Mutating an antibody against TolB

The target was the TolB protein of Alteribacillus bidgolensis: MAPERYEGEDGFFQIAAISAGSDIKEVCRNEAFHSLMPYGSRPQIIKTEIHSQEACFIFPSSDQPLELEEQTAFIVRYPSPVYIQDEQYNYFILWASKDEIHEFVSTLAFINT

The starting antibody Fv, with heavy and light chains each numbered sequentially: VH: QVQLVQSGAEVKKPGESVKVSCKASGYTFTGYYIHWVRQAPGQGLEWMGWINPKSGSTQYNEKFKGRVTITADKSTSTAYMELSSLRSEDTAVYYCARSLYLLDYWGQGTTVTVSS VL: DIQMTQSPSSLSASVGDRVTITCKASQNIYRYLAWYQQKPGKAPKLLISSAYPFLSGVPSRFSGSGSGTDFTLTISSLQPEDFATYFCQQSLGKPLTFGQGTKVEIK

Predicted complex (target, then binder):
């Protein structure tokens, strides 16, 4: 699946398929704390589950530059790996504003489930 | 159109300091991190540090700790990098670049030559 | 520090050739890798990111693959404007580190 960016009048969200290890705790930690600091100095990781798949939210500490101040992420394991051009992808990631992330997550569905 | 315009070339002697400027335009200056990256002749790129122009908060590559200072002036949309106690191995092109997730726009580079 | 080692350091190729450049990290960097293109006398230009993949304006002939420690940039059909030096860069760990570069020259 190709990465996609979707824009609305009051903001936008972005989605991607990603390839990562089997341990979602490590996947979420790496996204929250990688060195470009898009989630700030003290992001919060909230473990959860959606459609019987392990997931996490990443909430920003709001000490980032203005364009990232409310940036959140949601990561969930696909029920079955997705293949694009012979590459295997096992997680879905969604980026959205803090105020919108729960709404976007509530609309997620897995076609093969 | 996003631009990062840097100050001109510098020639320095060992032990001196250099301060390079990076003026941003075409976007909200406090919206993005500003990084400093250098490139010595015949070598790869080396990350020096970043600043959040909104807060003034910084992080540095430990290699340069104590010698590098990164600052930002919100009123002029300008970031600065000062490198002190210069050595000949500090001869390089110095770039500023902005980021959210990626270093997507770069300044033109400032050549700093350190020779005795 | 996470070391990034590219190979080859240089290569010669003709327009239309398939070009492959590799980048090896000294430790697992998962997907946190980006590729940059640099032409003589100019700043690096962001080309591909595995971690943040919604870049627009990148020709479809450029593709990146790999995860963990071994990564590949492929140019499927080299064009005249693709003769440049290419750098990989990891963003998992601090400091950010770059490969030493791969120069792609006209044959």
């Amino acid at each position: 699946m190709a990465p996609e960016r979707y824009e609305g009048e009051d903001g936008f969200f972005q989605i991607a398929a990603i390839s990562a290890g089997s341990d979602i705790k490590e996947v979420c930690r790496n996204e929250a704390f990688h060195s470009l600091m898009p989630y700030g100095s003290r992001p919060q990781i909230i473990k959860t589950e959606i459609h019987s798949q392990e997931a996490c939210f990443i909430f920003p500490s709001s000490d980032q530059p203005l364009e990232l101040e409310e940036q959140t992420a949601f990561i969930v394991r696909y029920p079955s790996p997705v293949y694009i051009q012979d590459e295997q992808y096992n997680y879905f990631i969604l980026w959205a504003s803090k105020d919108e992330i729960h709404e976007f997550v509530s609309t997620l569905a897995f076609i093969n489930t | 159109q996003v631009q990062l315009v840097q100050s001109g070339a510098e020639v320095k002697k060992p032990g001196e300091s250099v301060k390079v400027s990076c003026k941003a335009s075409g976007y909200t200056f406090t919206g993005y991190y500003i990084h400093w990256v250098r490139q010595a002749p015949g070598q790869g790129l080396e990350w020096m540090g970043w600043i959040n122009p909104k807060s003034g908060s910084t992080q540095y590559n430990e290699k340069f700790k104590g010698r590098v200072t990164i600052t930002a002036d919100k009123s002029t949309s300008t970031a600065y990098m000062e490198l002190s106690s210069l050595r000949s191995e500090d001869t390089a092109v110095y770039y500023c670049a902005r980021s959210l997730y990626l270093l997507d726009y770069w300044g033109q580079g400032t050549t700093v030559t350190v020779s005795s | 520090d996470i070391q990034m080692t590219q190979s080859p350091s240089s290569l010669s190729a003709s327009v239309g050739d398939r070009v492959t450049i590799t980048c090896k990290a000294s430790q697992n960097i998962y997907r946190y890798l980006a590729w940059y293109q640099q032409k003589p006398g100019k700043a690096p230009k962001l080309l591909i990111s595995s971690a943040y993949p919604f870049l627009s304006g990148v020709p479809s002939r450029f593709s990146g693959s790999g995860s963990g420690t071994d990564f590949t940039l492929t140019i499927s059909s080299l064009q005249p404007e693709d003769f440049a030096t290419y750098f990989c860069q990891q963003s998992l760990g601090k400091p950010l580190t770059f490969g030493q570069g791969t120069k792609v020259e006209i044959k």

All structures here were modeled, so every effect on binding is a prediction rather than a measurement.

The first design combined heavy p.Tyr33Phe and light p.Gly93Thr. Heavy Tyr33 had hydrogen-bonded to the backbone of TolB Met37 and rested against Met37, Pro65 and Leu68, while the light Gly93 backbone bonded to TolB Ser35. The pair was predicted to diminish binding sharply. Thr93 kept its bond, but Phe33 lost the hydrogen bond and Leu68, and nearby heavy-chain contacts loosened. The missing hydroxyl was a plausible cause, though neither mutation was tried alone.

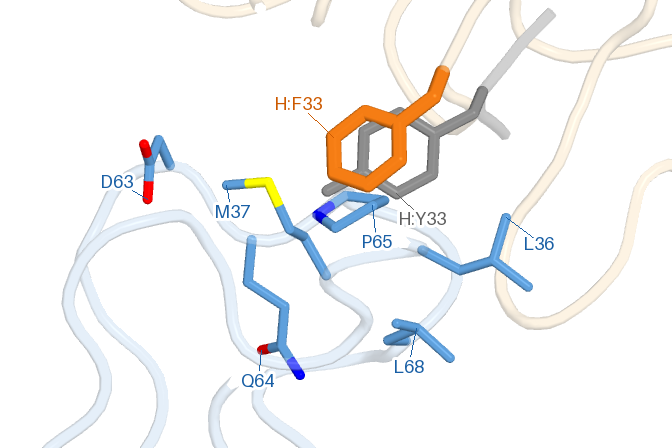
Heavy p.Tyr33Phe near TolB Met37, Pro65 and Leu68, with the old side chain gray, the new one orange and the target blue. Here and below, any dashes link polar atoms that lie close in one sampled model; the description keeps to bonds found in a majority of the models.

Heavy p.Gly31Glu replaced a glycine that shared a backbone hydrogen bond with TolB Glu67. Predicted binding diminished. Glu31 bonded to the TolB Leu66 backbone instead, and heavy Lys54 lost its salt bridge to TolB Glu69. This already acidic stretch of the target probably disfavored another carboxylate.

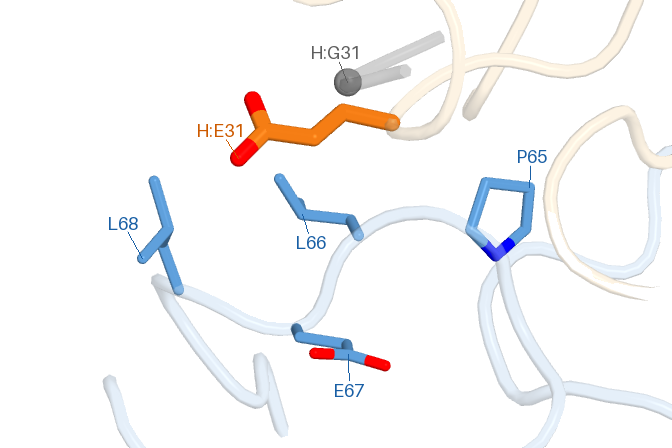
Heavy p.Gly31Glu beside TolB Leu66 and Glu67.

Heavy p.Tyr33Gly removed the entire side chain that had reached TolB Met37, Pro65 and Leu68. A large loss of binding was predicted, and the complex could not be modeled reliably. The ring and its hydroxyl likely anchored the heavy chain on this hydrophobic patch.

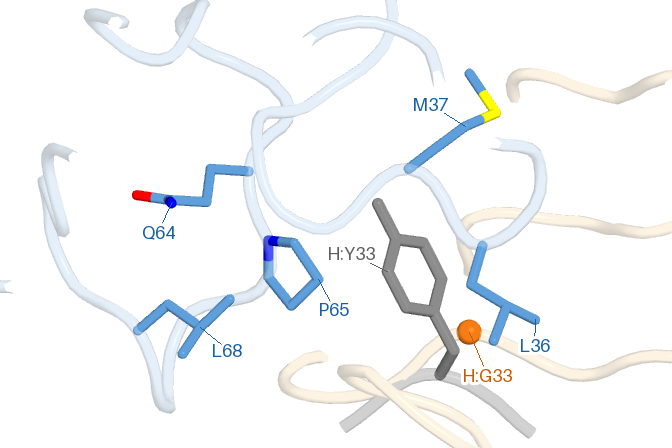
Heavy p.Tyr33Gly with TolB Met37, Pro65 and Leu68.

Light p.Tyr32Asp changed a tyrosine that lay against TolB Asn30 and His34 and hydrogen-bonded to both the backbone and side chain of Glu31. It was predicted to diminish binding greatly. Asp32 managed a bond to His34, but the salt bridge from light Arg31 to TolB Glu31 broke. Aspartate was presumably too short to replace the ring, and repelled by the glutamate.

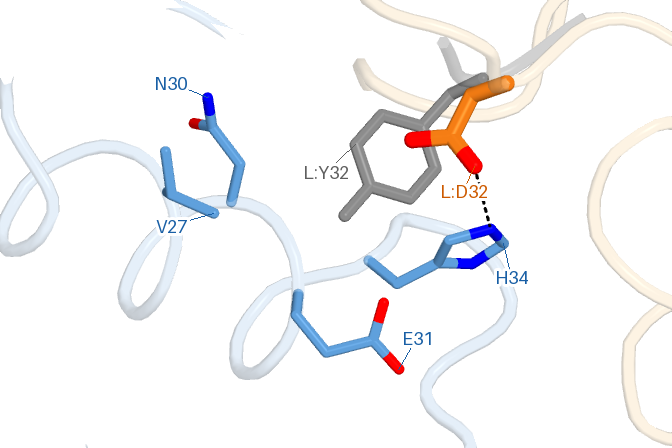
Light p.Tyr32Asp facing TolB Asn30, Glu31 and His34.

Light p.Tyr30Glu came with light p.Leu92Ala. Tyr30 had bonded to TolB Glu26 and touched Glu26 and Asn30; Leu92 had touched Asn30 and shared a backbone bond with TolB Ser35. Predicted binding was essentially unchanged, and the parent stayed. Glu30 hydrogen-bonded to TolB Asn30, while Ala92 only grazed His34 and Ser35. Either the old contacts mattered little or the new bond offset their loss.

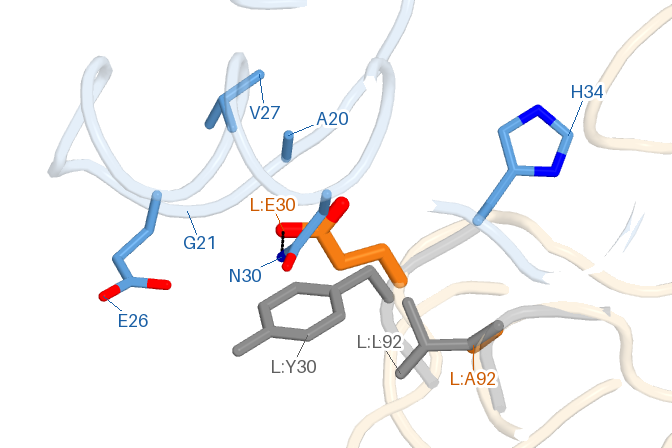
Light p.Tyr30Glu and p.Leu92Ala around TolB Glu26, Asn30 and His34.

Heavy p.Asn52Val altered a residue that bonded to the TolB Asp63 backbone and sat against Pro65. The model predicted diminished binding. Val52 made only faint contact with TolB Met37 and Asp63, probably because a branched, nonpolar side chain could not supply the amide's hydrogen bond.

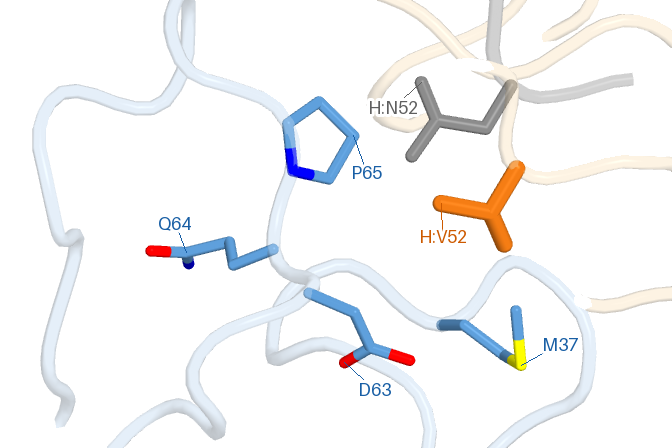
Heavy p.Asn52Val near TolB Met37, Asp63 and Pro65.

The next design paired heavy p.Tyr32Asn with light p.Tyr32Asp. The heavy tyrosine had leaned on TolB Glu67, and the light one on TolB Asn30, Glu31 and His34. Binding was predicted to diminish steeply, with no dependable placement of the antibody. Since the light mutation had been so costly alone, this revealed little about the heavy one.

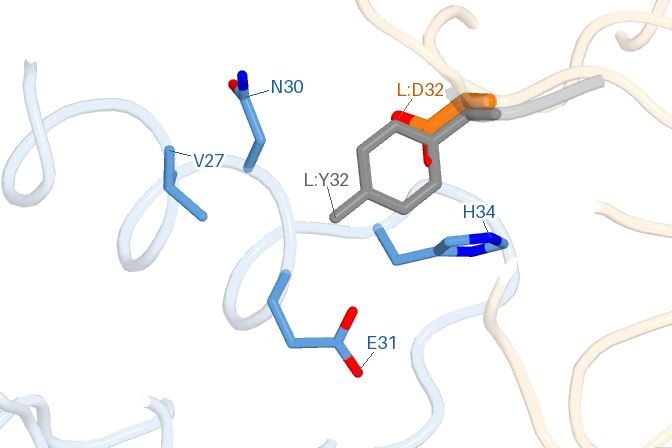
Light p.Tyr32Asp with TolB Asn30, Glu31 and His34.

Light p.Tyr32Arg put a positive charge in place of the ring that met TolB Asn30, Glu31 and His34. This was predicted to diminish binding severely, and no trustworthy complex emerged. Arginine could in principle pair with Glu31, so the site apparently needed tyrosine's shape and hydrogen bonding more than a complementary charge.

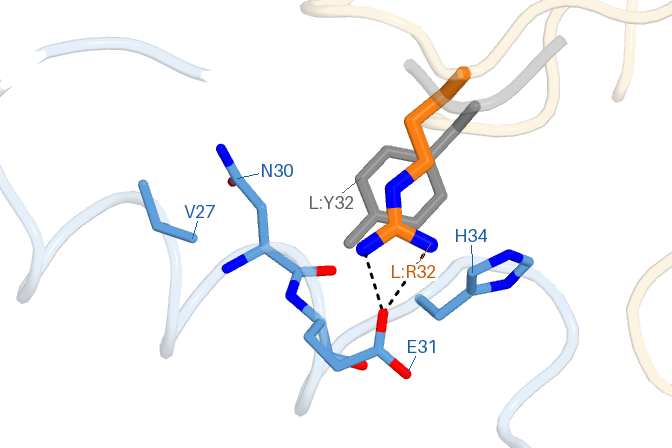
Light p.Tyr32Arg beside TolB Asn30, Glu31 and His34.

Light p.Pro95Gly changed a CDR-L3 proline with no consistent target contact. It was predicted to boost binding, and this design became the parent. The Gly95 backbone bonded to TolB Ser35, while light Leu92 and Gly93 gave up their bonds to that serine, and heavy Tyr101 gained contact with TolB Trp95. Glycine is flexible and has the backbone NH that proline lacks, which may have let the loop settle more comfortably.

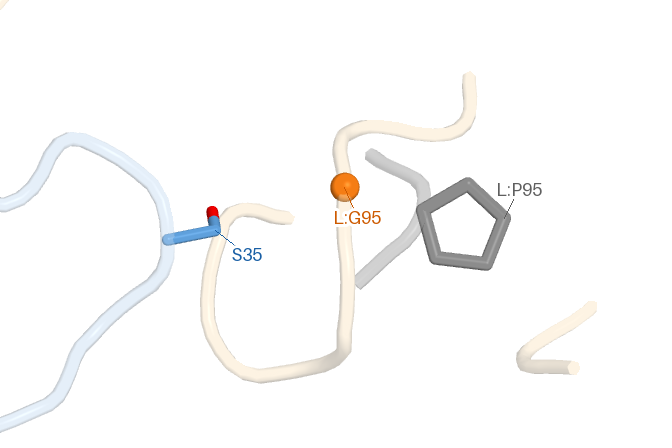
Light p.Pro95Gly next to TolB Ser35.

Light p.Tyr30Phe was combined with light p.Phe54Ile. Tyr30 had contacted TolB Glu26 and Asn30, hydrogen-bonding to the former, and Phe54 had rested on TolB Gln14 and Trp95. Together they were predicted to diminish binding. Phe30 stayed in place without the bond, while Ile54 touched TolB Arg5 instead of its old partners. Position 30 had already tolerated glutamate in another pair, making the lost ring at 54 the likelier cause.

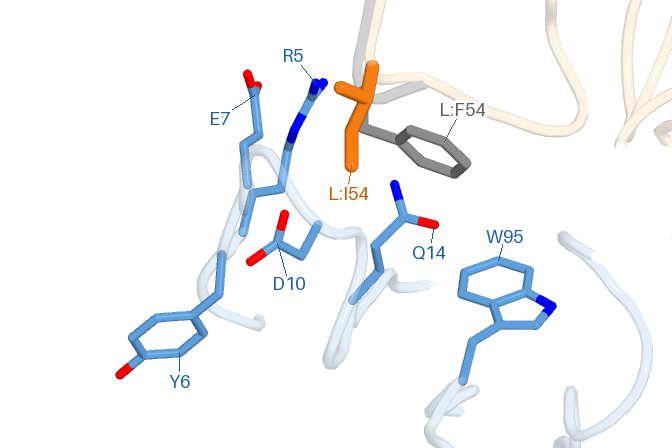
Light p.Phe54Ile among TolB Arg5, Gln14 and Trp95.

Heavy p.Tyr32Phe and light p.Tyr52Phe each removed a hydroxyl. Heavy Tyr32 had touched TolB Glu67; in this parent, light Tyr52 bonded to TolB Glu31 and His34 and also lay against Trp95. The prediction was for diminished binding. Heavy Phe32 kept its contact, but light Phe52 no longer engaged the target, and heavy Tyr101 lost TolB Trp95. The light hydroxyl may have helped seat its ring, though the pair left that unproven.

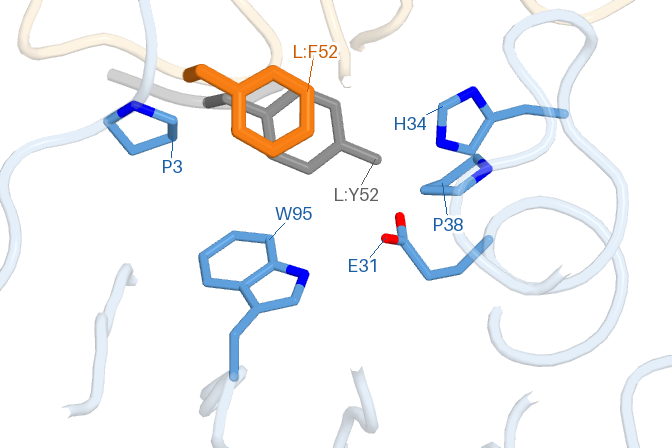
Light p.Tyr52Phe near TolB Glu31, His34 and Trp95.

Heavy p.Lys54Asn accompanied light p.Tyr32Lys. Lys54 had bonded to the TolB Gln64 backbone and formed a salt bridge with Glu69, while light Tyr32 had engaged TolB Asn30, Glu31 and His34. Predicted binding diminished dramatically. The antibody shifted, leaving Asn54 against TolB Leu66 and Lys32 in a salt bridge with TolB Glu31. Charge again seemed a poor substitute for that tyrosine, although losing the heavy lysine may also have hurt.

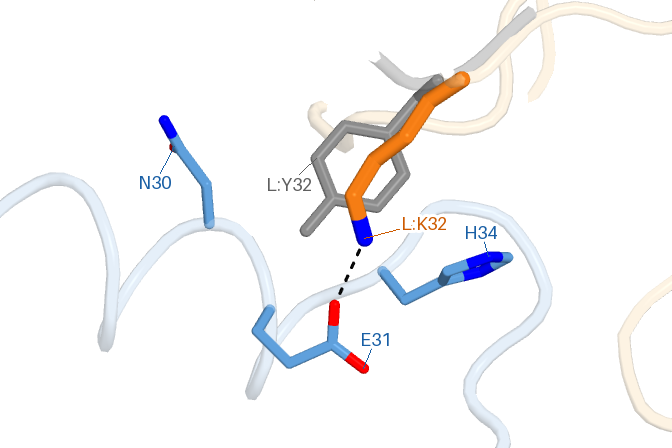
Light p.Tyr32Lys with TolB Asn30, Glu31 and His34.

Light p.Ala51Arg and p.Tyr52Arg placed adjacent arginines in CDR-L2. Ala51 had only brushed TolB Trp95, whereas Tyr52 had contacted Glu31, His34 and Trp95. The pair was predicted to diminish binding heavily. Arg51 reached TolB Trp95, but Arg52 found no lasting partner, and heavy Thr30, Asn52 and Lys54 lost contacts. The long, charged side chains may have disturbed how the whole antibody sat.

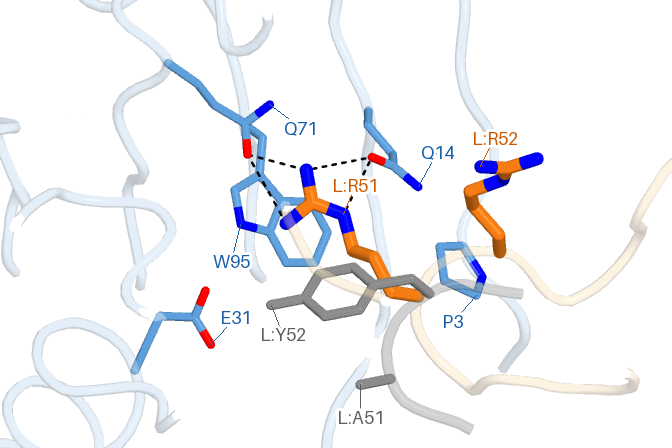
Light p.Ala51Arg and p.Tyr52Arg near TolB Glu31 and Trp95, with the old binder laid onto the new pose.

Light p.Tyr32Arg was next joined by light p.Leu92Val. Both old residues had touched TolB Asn30, with Tyr32 also holding Glu31 and His34. Binding was predicted to diminish drastically, and the docking was too uncertain to read. The arginine had done the same alone, so it was probably explanation enough.

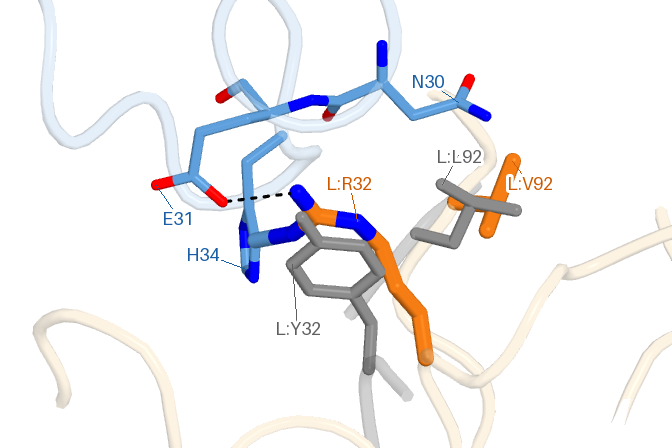
Light p.Tyr32Arg and p.Leu92Val by TolB Asn30, Glu31 and His34.

Heavy p.Thr30Arg was paired with light p.Leu92Phe. Thr30 had shared a backbone bond with TolB Leu66, and Leu92 had rested against TolB Asn30. A boost in binding was predicted, and both mutations entered the parent. Arg30 kept the bond and laid its side chain against Leu66, while heavy Lys54 added contacts with TolB Ser62 and Leu66. Phe92 kept Asn30 and bonded through its backbone to TolB Ser35. Larger side chains may have covered more surface, and arginine plausibly suited the acidic surroundings, but their contributions could not be separated.

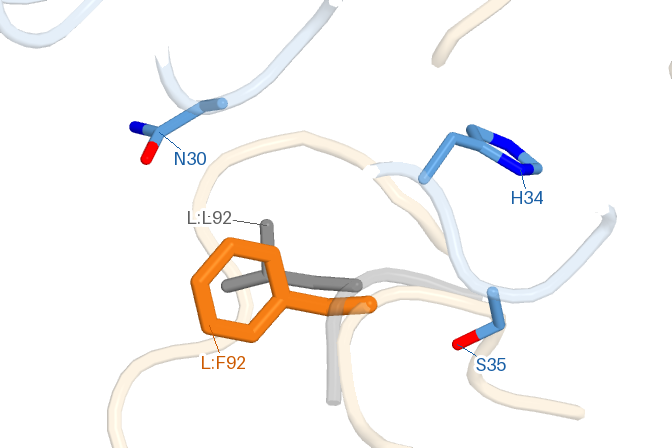
Light p.Leu92Phe alongside TolB Asn30, His34 and Ser35.

Light p.Leu55Asn came with light p.Gly93Ser. Leu55 had only skimmed TolB Arg5, and in this parent the Gly93 backbone again bonded to TolB Ser35. The combination was predicted to boost binding and became the new parent. Asn55 made no persistent contact, Ser93 kept the bond, and light Phe92 gained a backbone-to-backbone bond with Ser35. Light Tyr52 left TolB Glu31 and His34 for Gln14, suggesting its earlier partners were not essential. Serine may have steadied the loop, but the contacts did not clearly explain the gain.

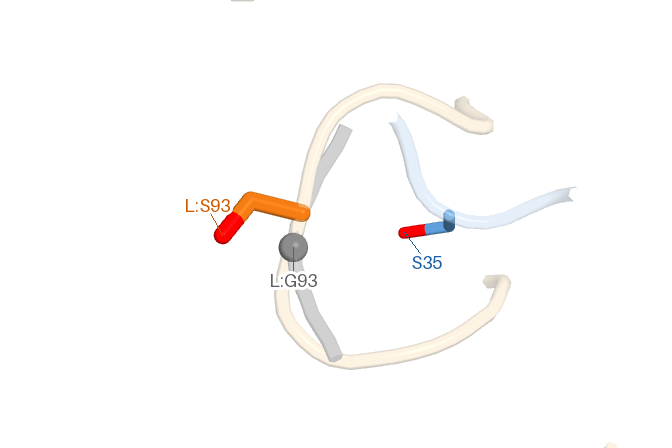
Light p.Gly93Ser next to TolB Ser35.

Heavy p.Leu100Asn was combined with light p.Tyr30Gly. Leu100 had lain against TolB Glu67 and Leu68, and Tyr30 against TolB Glu26 and Asn30. Predicted binding hardly moved, so the parent was kept. Asn100 retained only Leu68, Gly30 lost touch with the target, and light Phe92 lost its backbone-to-backbone bond with TolB Ser35. Light Tyr30 again looked dispensable, despite its visible contacts.

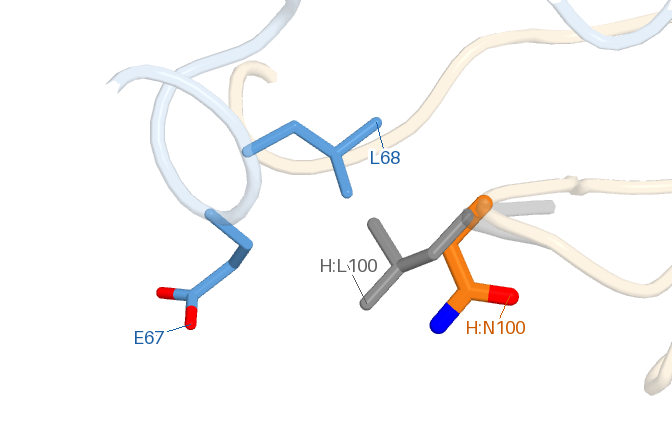
Heavy p.Leu100Asn beside TolB Glu67 and Leu68.

The best design carried heavy p.Thr30Arg and light p.Leu55Asn, p.Leu92Phe, p.Gly93Ser and p.Pro95Gly. Its interface was modeled with confidence, and it was predicted to bind far better than the starting antibody.

Its sequence was: VH: QVQLVQSGAEVKKPGESVKVSCKASGYTFRGYYIHWVRQAPGQGLEWMGWINPKSGSTQYNEKFKGRVTITADKSTSTAYMELSSLRSEDTAVYYCARSLYLLDYWGQGTTVTVSS VL: DIQMTQSPSSLSASVGDRVTITCKASQNIYRYLAWYQQKPGKAPKLLISSAYPFNSGVPSRFSGSGSGTDFTLTISSLQPEDFATYFCQQSFSKGLTFGQGTKVEIK

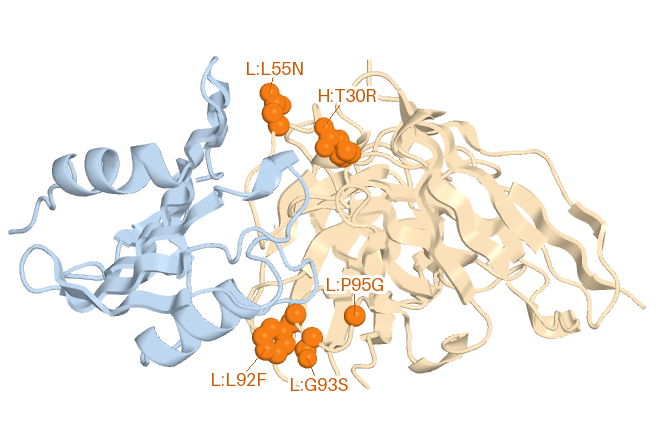
The final complex, with TolB pale blue, the antibody pale orange and the side chains that differed from the start as orange spheres.

Overall, the predictions favored two tyrosine anchors: heavy Tyr33 on TolB Met37, Pro65 and Leu68, and light Tyr32 on TolB Asn30, Glu31 and His34. Along TolB's acidic stretch from Asp63 to Glu69, they preferred heavy Gly31 to glutamate and a hydrogen-bonding heavy Asn52 to valine, and the best design placed basic side chains at heavy 30 and 54. Around TolB Ser35, they favored backbone hydrogen bonds from CDR-L3, with glycine at light 95 and, on evidence from paired mutations, phenylalanine at 92 and serine at 93.

More tentatively, they favored keeping light Tyr52 and Phe54 near TolB Gln14 and Trp95, while light 30 and heavy 100 appeared tolerant. Heavy Trp50 and Tyr101 and light Arg31 also contacted the target but were never mutated. The changes to avoid, by these predictions, were stripping the ring from heavy 33, putting either charge at light 32, adding an acid at heavy 31, and crowding arginines into light 51 and 52.